Reshaping a helical minibinder against a bacterial DnaJ domain protein

The target, a bacterial heat shock protein DnaJ domain protein: MLSFDTLMKAKTLLGLSDKATLFDIKSRYKSMMQQWHPDKHPEDPETAHAMSTQINEAYAILLEYCSNYEYNLDENFLKEQTLTPQEWWAKKFGGR

The starting binder, 64 residues long: MSLEELERERRIYISILRARISILRDYEADPDSSESDIRFAKELIEEQERKIRETEEKIRRLRS

Predicted starting complex, target first:
């Protein structure tokens, strides 16, 4: 339901990689909130407040995305995802 | 704005509200959180609640 533009802006603002865990997302949020705390920017607290608000919104958007993500729990899918490296190679490149 | 678009907007705002409540709970559970962090998180929740009420009022007017 969230738009591509909304999600991409949130990802970009938090400086997230294409693959990130919820822990990674929360860590980036905390790091950026500490960077933009009004106490760190006494010369321009209005800008610090605006940045903090945008950082909070970006994090809320990504939490919503993650909370509504449908994980594939199909038995065959899970079996494939837990293949050992040997099993994976045999499946991908094995002619047996 | 159509009724369908307003109802979609309402659902998005409610989803964001839930996320902002989760953020507040994280601050409250973290002993390193300042009182200003908690106050700011509460302000953003109140702002989101206001947006939802405004959207609901627009929906009510279209249905009346």
């Amino acid at each position: 339901m969230l738009s591509f533009d909304t999600l991409m802006k949130a990802k970009t603002l938090l400086g997230l990689s294409d693959k990130a865990t919820l822990f990674d997302i929360k860590s980036r949020y905390k790091s950026m909130m500490q960077q933009w705390h009004p106490d760190k920017h006494p010369e321009d607290p209005e800008t610090a407040h605006a940045m903090s608000t945008q950082i909070n919104e970006a994090y809320a958007i990504l939490l919503e995305y993650c909370s509504n993500y449908e994980y594939n729990l199909d038995e065959n899918f899970l079996k494939e995802q837990t293949l050992t490296p040997q099993e994976w190679w045999a499946k991908k490149f094995g002619g047996r | 704005m159509s009724l369908e678009e307003l109802e979609r907007e309402r659902r998005i705002y409610i989803s964001i509200l839930r996320a902002r409540i989760s953020i507040l709970r994280d601050y409250e559970a973290d002993p390193d959180s300042s009182e200003s962090d908690i106050r700011f998180a509460k302000e953003l929740i109140e702002e989101q609640e206001r947006k939802i009420r405004e959207t609901e009022e627009k929906i009510r007017r279209l249905r009346s």

The site was a largely helical surface of the target, with a hydrophobic patch (Tyr29, Met33, Tyr59, Ala60, Leu63), a polar stretch (His49, Ser52, Thr53, Asn56) and charges at Lys26 and Glu64. The binder's first helix set Ala19 and Ile23 against the patch, while its second contributed Phe40 and Leu44. All structures and binding effects described here were computed, not measured.

1. R20E+D26G+L44W lowered predicted affinity relative to the start. Binder Arg20 had hydrogen-bonded to target Asn56, which binder Leu44 also touched, and binder Asp26 had formed a salt bridge with target Lys26. The variant could not be placed reliably, but losing that charge pair and putting flexible glycine in a helix were plausible costs.

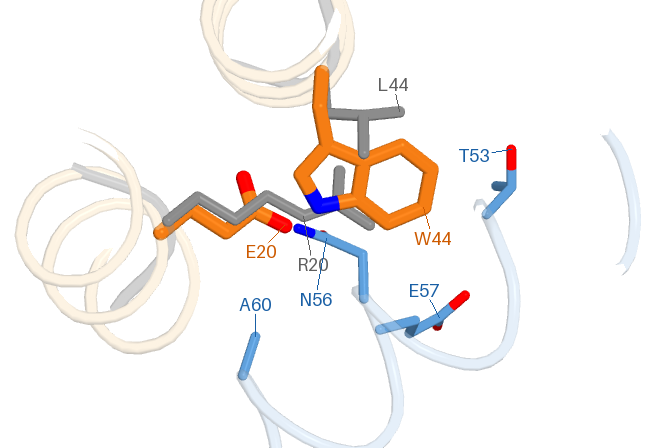
L44W and R20E overlaid on the earlier pose near target Asn56 and Glu57, with old side chains gray, new ones orange and target residues blue. These views use one predicted model apiece and draw its polar contacts as dashes; the description keeps to bonds found in a majority of the models.

2. R8I+S15T+I23Y was predicted to weaken binding. In the binder, Arg8 had touched target Met1, Ser15 had hydrogen-bonded to target Glu64, and Ile23 had nestled among target Tyr29, Tyr59 and Leu63. No dependable complex emerged; a rigid tyrosine ring may have fitted that patch poorly.

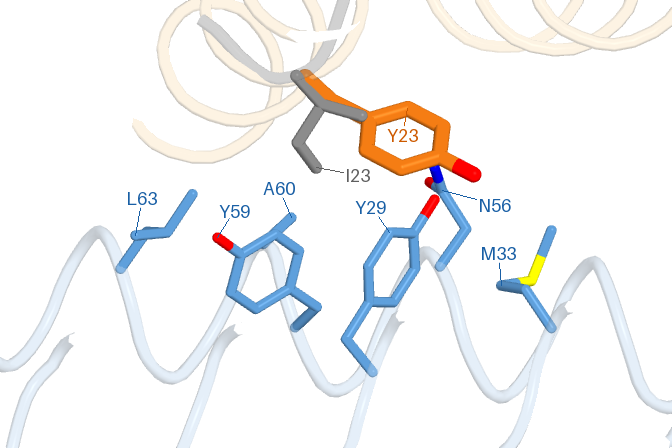
I23Y overlaid on the earlier pose near target Tyr29, Tyr59 and Leu63.

3. With R8P+R20I+I23P, predicted affinity fell. All three positions had contacted the target from the binder's first helix, and their new placement was uncertain. Proline cannot donate a backbone hydrogen bond, so the prolines probably disturbed that helix.

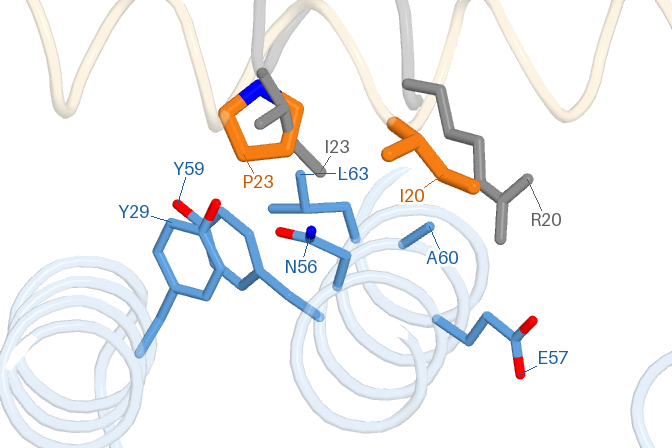
I23P and R20I near target Tyr29, Asn56 and Tyr59.

4. I12F+D26E was predicted to strengthen binding and became the best design so far. Binder Phe12 kept the contact with target Met1, while the longer Glu26 traded the salt bridge to target Lys26 for packing and a hydrogen bond with target Tyr59. Binder Ile16 now reached target Ala60 and Ile61, and binder Glu43 hydrogen-bonded to target His49, although binder Ser15 lost its hydrogen bond. The added packing may have helped, and both changes were carried forward.

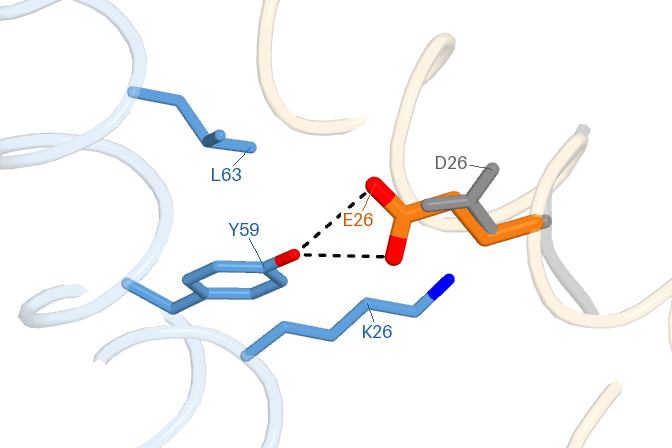
D26E beside target Lys26, Tyr59 and Leu63.

5. Predicted affinity fell sharply with R20E+Y27R+D37Y. Binder Arg20 and Tyr27 had hydrogen-bonded to target Asn56 and Tyr29, respectively, whereas binder Asp37 only grazed target His37. The new arrangement was unclear, but a glutamate at position 20 could have been repelled by target Glu57.

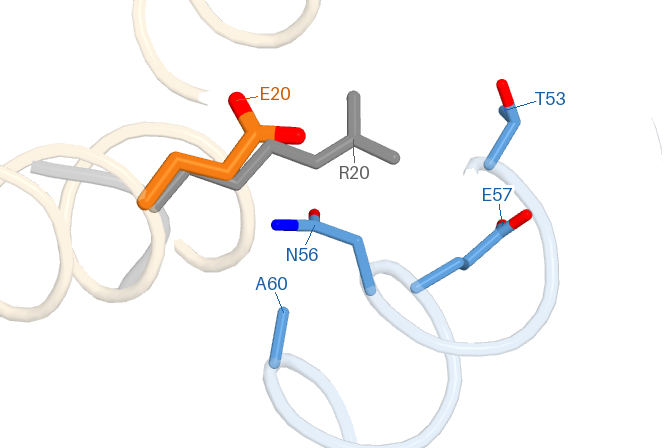
R20E overlaid on the earlier pose near target Asn56 and Glu57.

6. I23M+F40W was expected to reduce affinity. The binder shifted, and its Met23 touched only target Met33, giving up isoleucine's contacts with target Tyr29, Tyr59, Ala60 and Leu63. Binder Trp40 stayed on target Met33 but exchanged His49 and Ser52 for His37 and Pro38. Leaving much of the hydrophobic patch may have outweighed the gains.

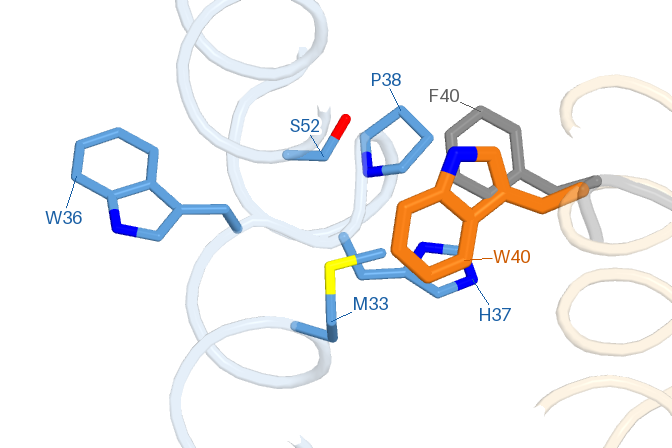
F40W near target Met33, His37 and Pro38, with the old binder overlaid on the new pose.

7. The R20L+F40W+L44H design was predicted to bind more weakly. It replaced the binder residues facing target Met33 and the polar stretch from His49 to Asn56. With no trustworthy placement, the contacts could not explain the result.

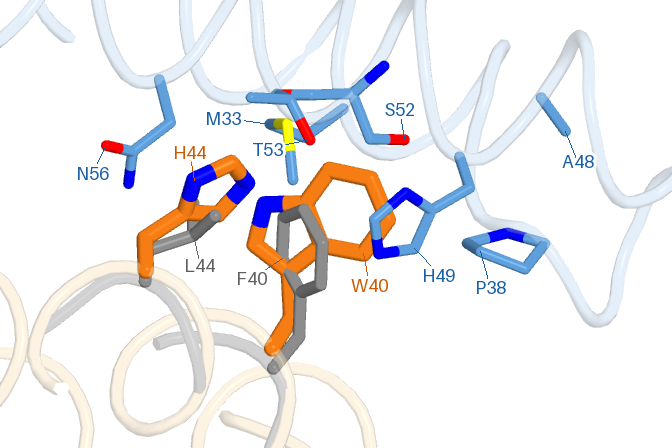
F40W and L44H overlaid on the earlier pose near target Met33, Ser52 and Asn56.

8. A19S+F40S+E43S was predicted to weaken binding greatly. In the binder, Ala19 had rested on target Ala60, Phe40 had covered target Met33, His49 and Ser52, and Glu43 had hydrogen-bonded to that histidine. The complex was poorly defined, but small, polar serines probably could not replace the nonpolar packing or match glutamate's reach.

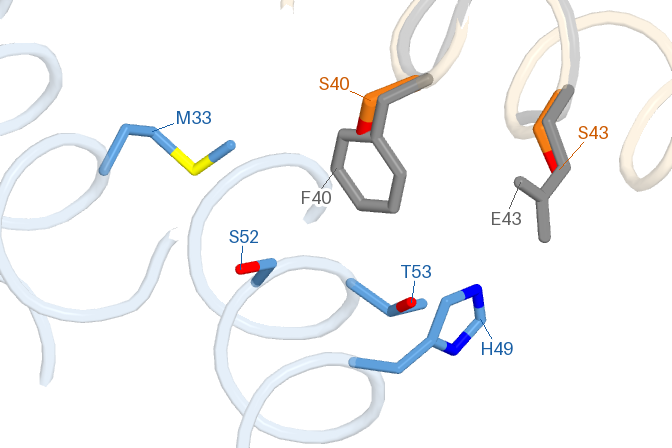
F40S and E43S overlaid on the earlier pose near target Met33, His49 and Ser52.

9. E9Y+F12Q+L44N brought a large fall in predicted affinity. Binder Glu9 had no regular partner, but binder Phe12 had lain against target Met1, and binder Leu44 against target Thr53 and Asn56. Swapping hydrophobic side chains for amides may have cost packing, though no reliable structure was available to show it.

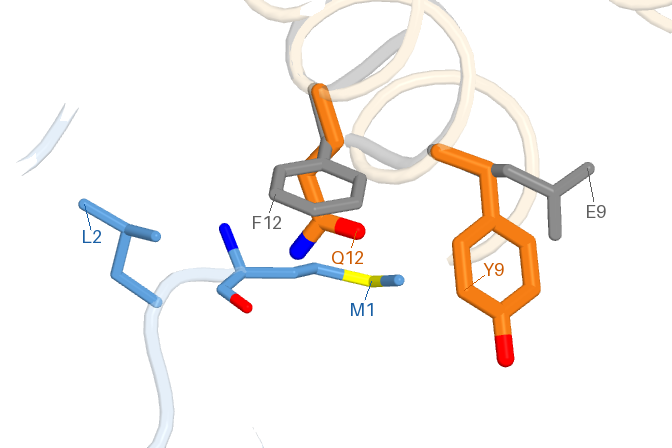
F12Q and E9Y overlaid on the earlier pose near target Met1 and Leu2.

10. S15Y+R20N+F40D was expected to reduce affinity substantially. It altered the binder's partners for target Glu64, Asn56 and Met33, and left the binding mode unresolved. Aspartate at position 40 was a likely liability, because burying a charge against methionine is costly.

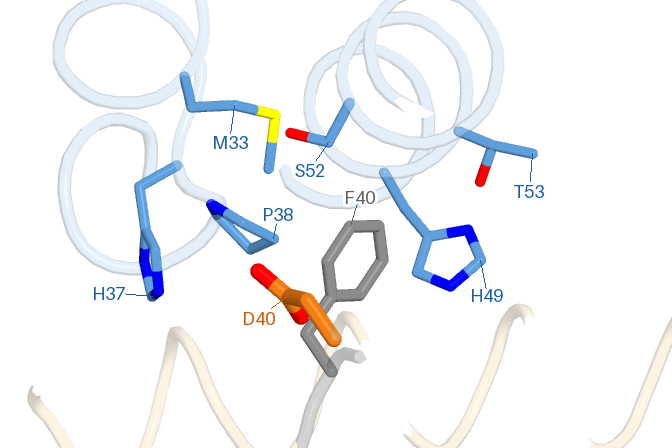
F40D overlaid on the earlier pose near target Met33, His49 and Ser52.

11. With I16A+F40V, predicted affinity fell steeply. Both binder side chains stayed nonpolar but shrank, one opposite target Ala60 and Ile61, the other opposite target Met33. Although the new contacts were uncertain, this suggested that size mattered as well as hydrophobicity.

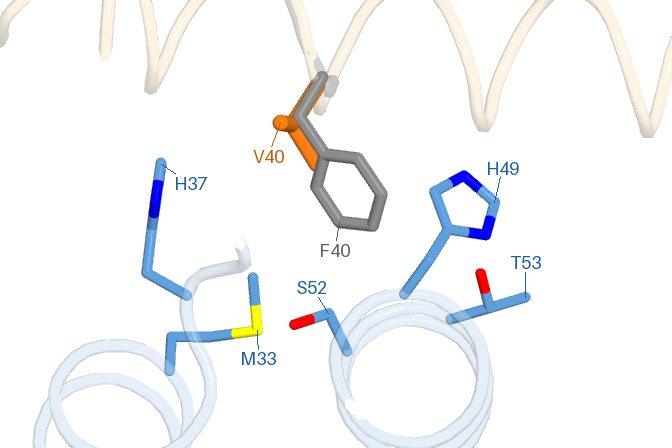
F40V overlaid on the earlier pose near target Met33, His49 and Ser52.

12. The I23E+E26S+F40V design was predicted to bind far more weakly. It put a charge opposite the target's hydrophobic patch, removed the glutamate that bonded to target Tyr59, and again took away the binder's ring at position 40. Any of these could have contributed, and no clear pose separated them.

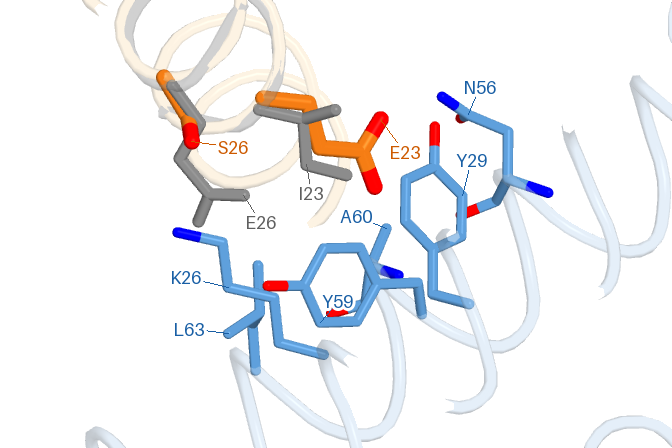
I23E and E26S overlaid on the earlier pose near target Lys26, Tyr29 and Tyr59.

13. With S15R+R20L+L44H, predicted affinity rose, giving a new best design so far. Binder Arg15 formed a salt bridge with target Glu64. Binder Leu20 leaned on target Asn56 without arginine's hydrogen bond, while binder His44 hydrogen-bonded to target Ser52 and Asn56, as leucine's side chain could not. The binder shifted, bringing its Phe12 onto target Glu57 and Ile61 and its Ile23 off target Ala60 and Leu63. Design 7 had also contained R20L+L44H, so that pair's value apparently depended on the accompanying change.

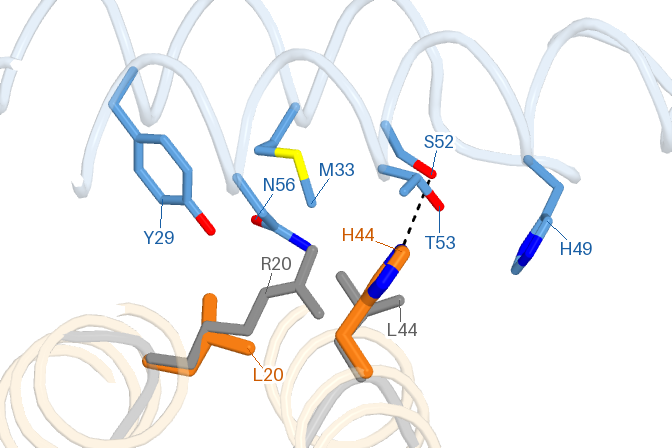
L44H and R20L near target Ser52 and Asn56, with the old binder overlaid on the new pose.

14. I16V+I23M+F40W was expected to enhance affinity, and all three changes were kept. Binder Val16 retained target Glu57 and Ala60 and added Asn56. The binder's flexible Met23 held target Tyr29 and Tyr59 while reaching Lys26 and Lys30, and its Trp40 covered target Met33, His37, Pro38 and Ser52, as phenylalanine by then had. I23M+F40W had lowered predicted affinity in design 6, so the intervening changes, Val16 or both may have let the pair fit.

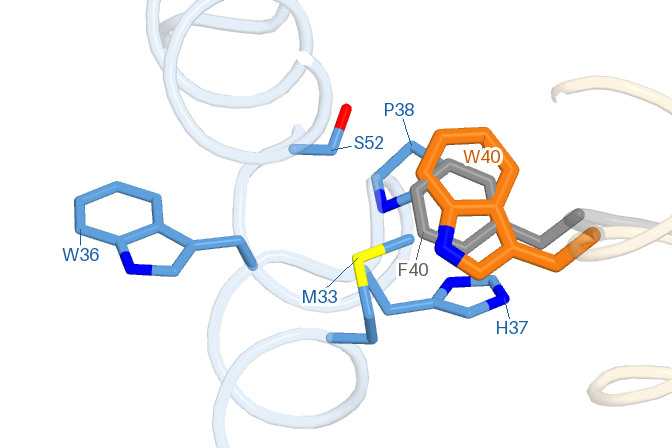
F40W beside target Met33, His37, Pro38 and Ser52.

15. E9I+L62A left predicted affinity essentially unchanged and was not kept. Neither binder position, one on each helix, touched the target consistently before or after, which probably explained the indifference.

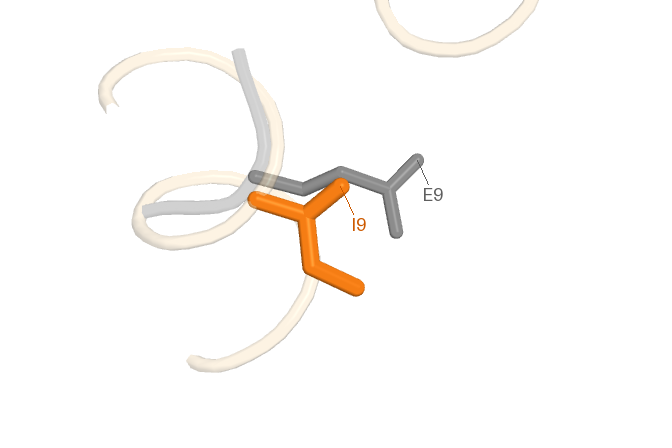
E9I, with no target residue close enough to draw.

16. Y13M+A19D+E26Q was predicted to weaken binding markedly. Binder Glu26 had by now formed salt bridges with target Lys26 and Lys30, but neutral Gln26 found no lasting partner, and binder Met13 lost tyrosine's faint contact with target Glu57. Binder Asp19 gained a salt bridge to target Lys26 and a hydrogen bond to target Tyr59, yet the binder moved, its Phe12 leaving target Glu57 and Ile61 for Ala60 and Leu63. The new bonds apparently did not repay what was lost.

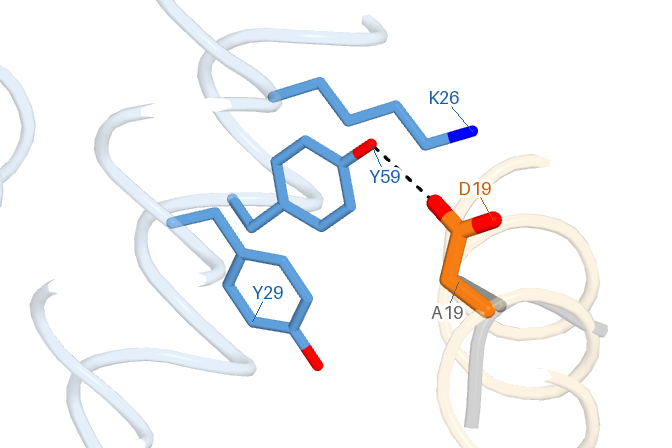
A19D near target Lys26, Tyr29 and Tyr59, with the old binder overlaid on the new pose.

17. Predicted affinity fell with F12A+E26D. Binder Ala12 no longer reached target Glu57 or Ile61, and binder Asp26 kept the salt bridge to target Lys26 but lost the one to Lys30. Shorter reach at either position could have been responsible.

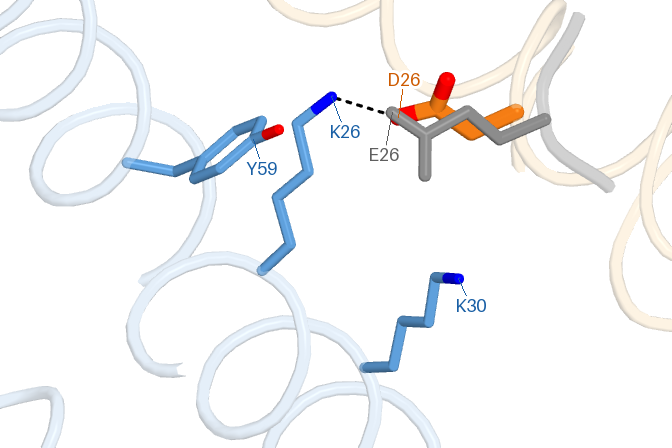
E26D beside target Lys26, Lys30 and Tyr59.

18. A19S+E26Q+E47K was expected to reduce affinity greatly. Binder Ala19 had sat against target Tyr59 and Ala60, and binder Glu47 had hydrogen-bonded to target His49. The variant's placement was doubtful, but as in design 16, a polar residue at 19 and a lost charge at 26 were plausible costs, here joined by a charge reversal at 47.

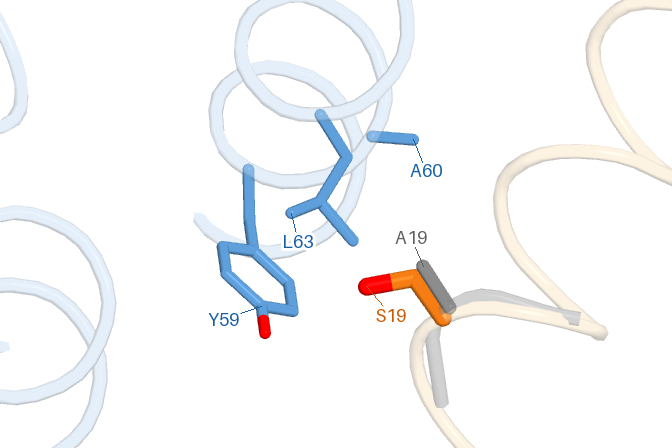
A19S overlaid on the earlier pose near target Tyr59, Ala60 and Leu63.

19. The V16Y+M23L+H44L design was predicted to bind much more weakly. It gave no convincing complex. Tyrosine may have crowded target Asn56, Glu57 and Ala60, and binder Leu23 may have lacked methionine's reach. Binder Leu44 could not reproduce histidine's hydrogen bonds to target Ser52 and Asn56.

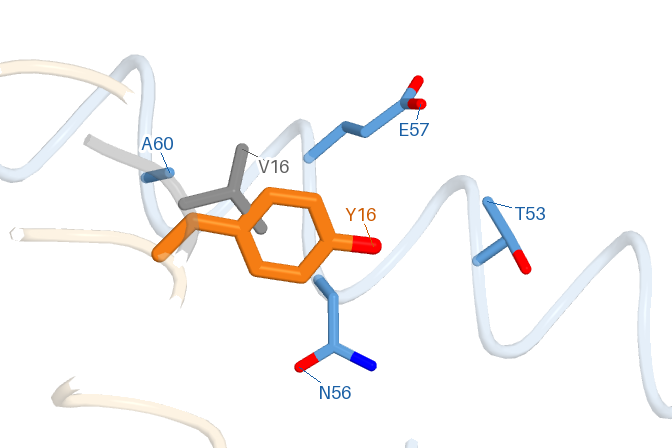
V16Y near target Asn56, Glu57 and Ala60.

The best overall was design 14, which carried I12F+S15R+I16V+R20L+I23M+D26E+F40W+L44H. It had a confidently modelled interface and was predicted to bind far more tightly than the start.

Its sequence: MSLEELERERRFYIRVLRALISMLREYEADPDSSESDIRWAKEHIEEQERKIRETEEKIRRLRS

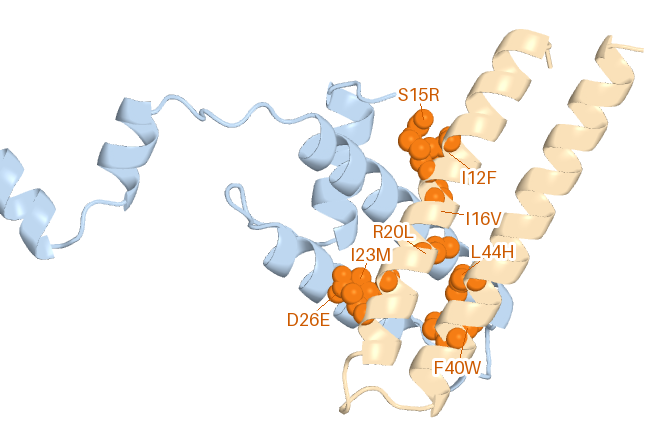
The final complex, with the target pale blue, the binder pale orange and side chains that differ from the start as orange spheres.

For this target, the predictions favored a nonpolar face on the binder's first helix, with each side chain sized to its place. That meant a large Phe12 against target Glu57 and Ile61, a compact Val16 and a small Ala19 around target Ala60, Leu20 on target Asn56, and a flexible Met23 against target Tyr29 and Tyr59. Complementary charges flanked this face, with binder Arg15 meeting target Glu64 and binder Glu26 reaching target Lys26 and Lys30.

On the second helix, they favored a large aromatic at position 40 over target Met33, His37 and Pro38, and a histidine at 44 to hydrogen-bond with target Ser52 and Asn56. Binder Ser36, Asp37 and Glu47 added hydrogen bonds to target His37, Gln34 and His49, respectively.

The predictions argued against small or charged residues at binder position 40, polar ones at 19, losing the negative charge at 26 or the ring at 12, glutamate at 20 or 23, and proline within the first helix. Because every design combined changes, these preferences remain inferences, and the same substitutions could raise or lower predicted affinity depending on their neighbors.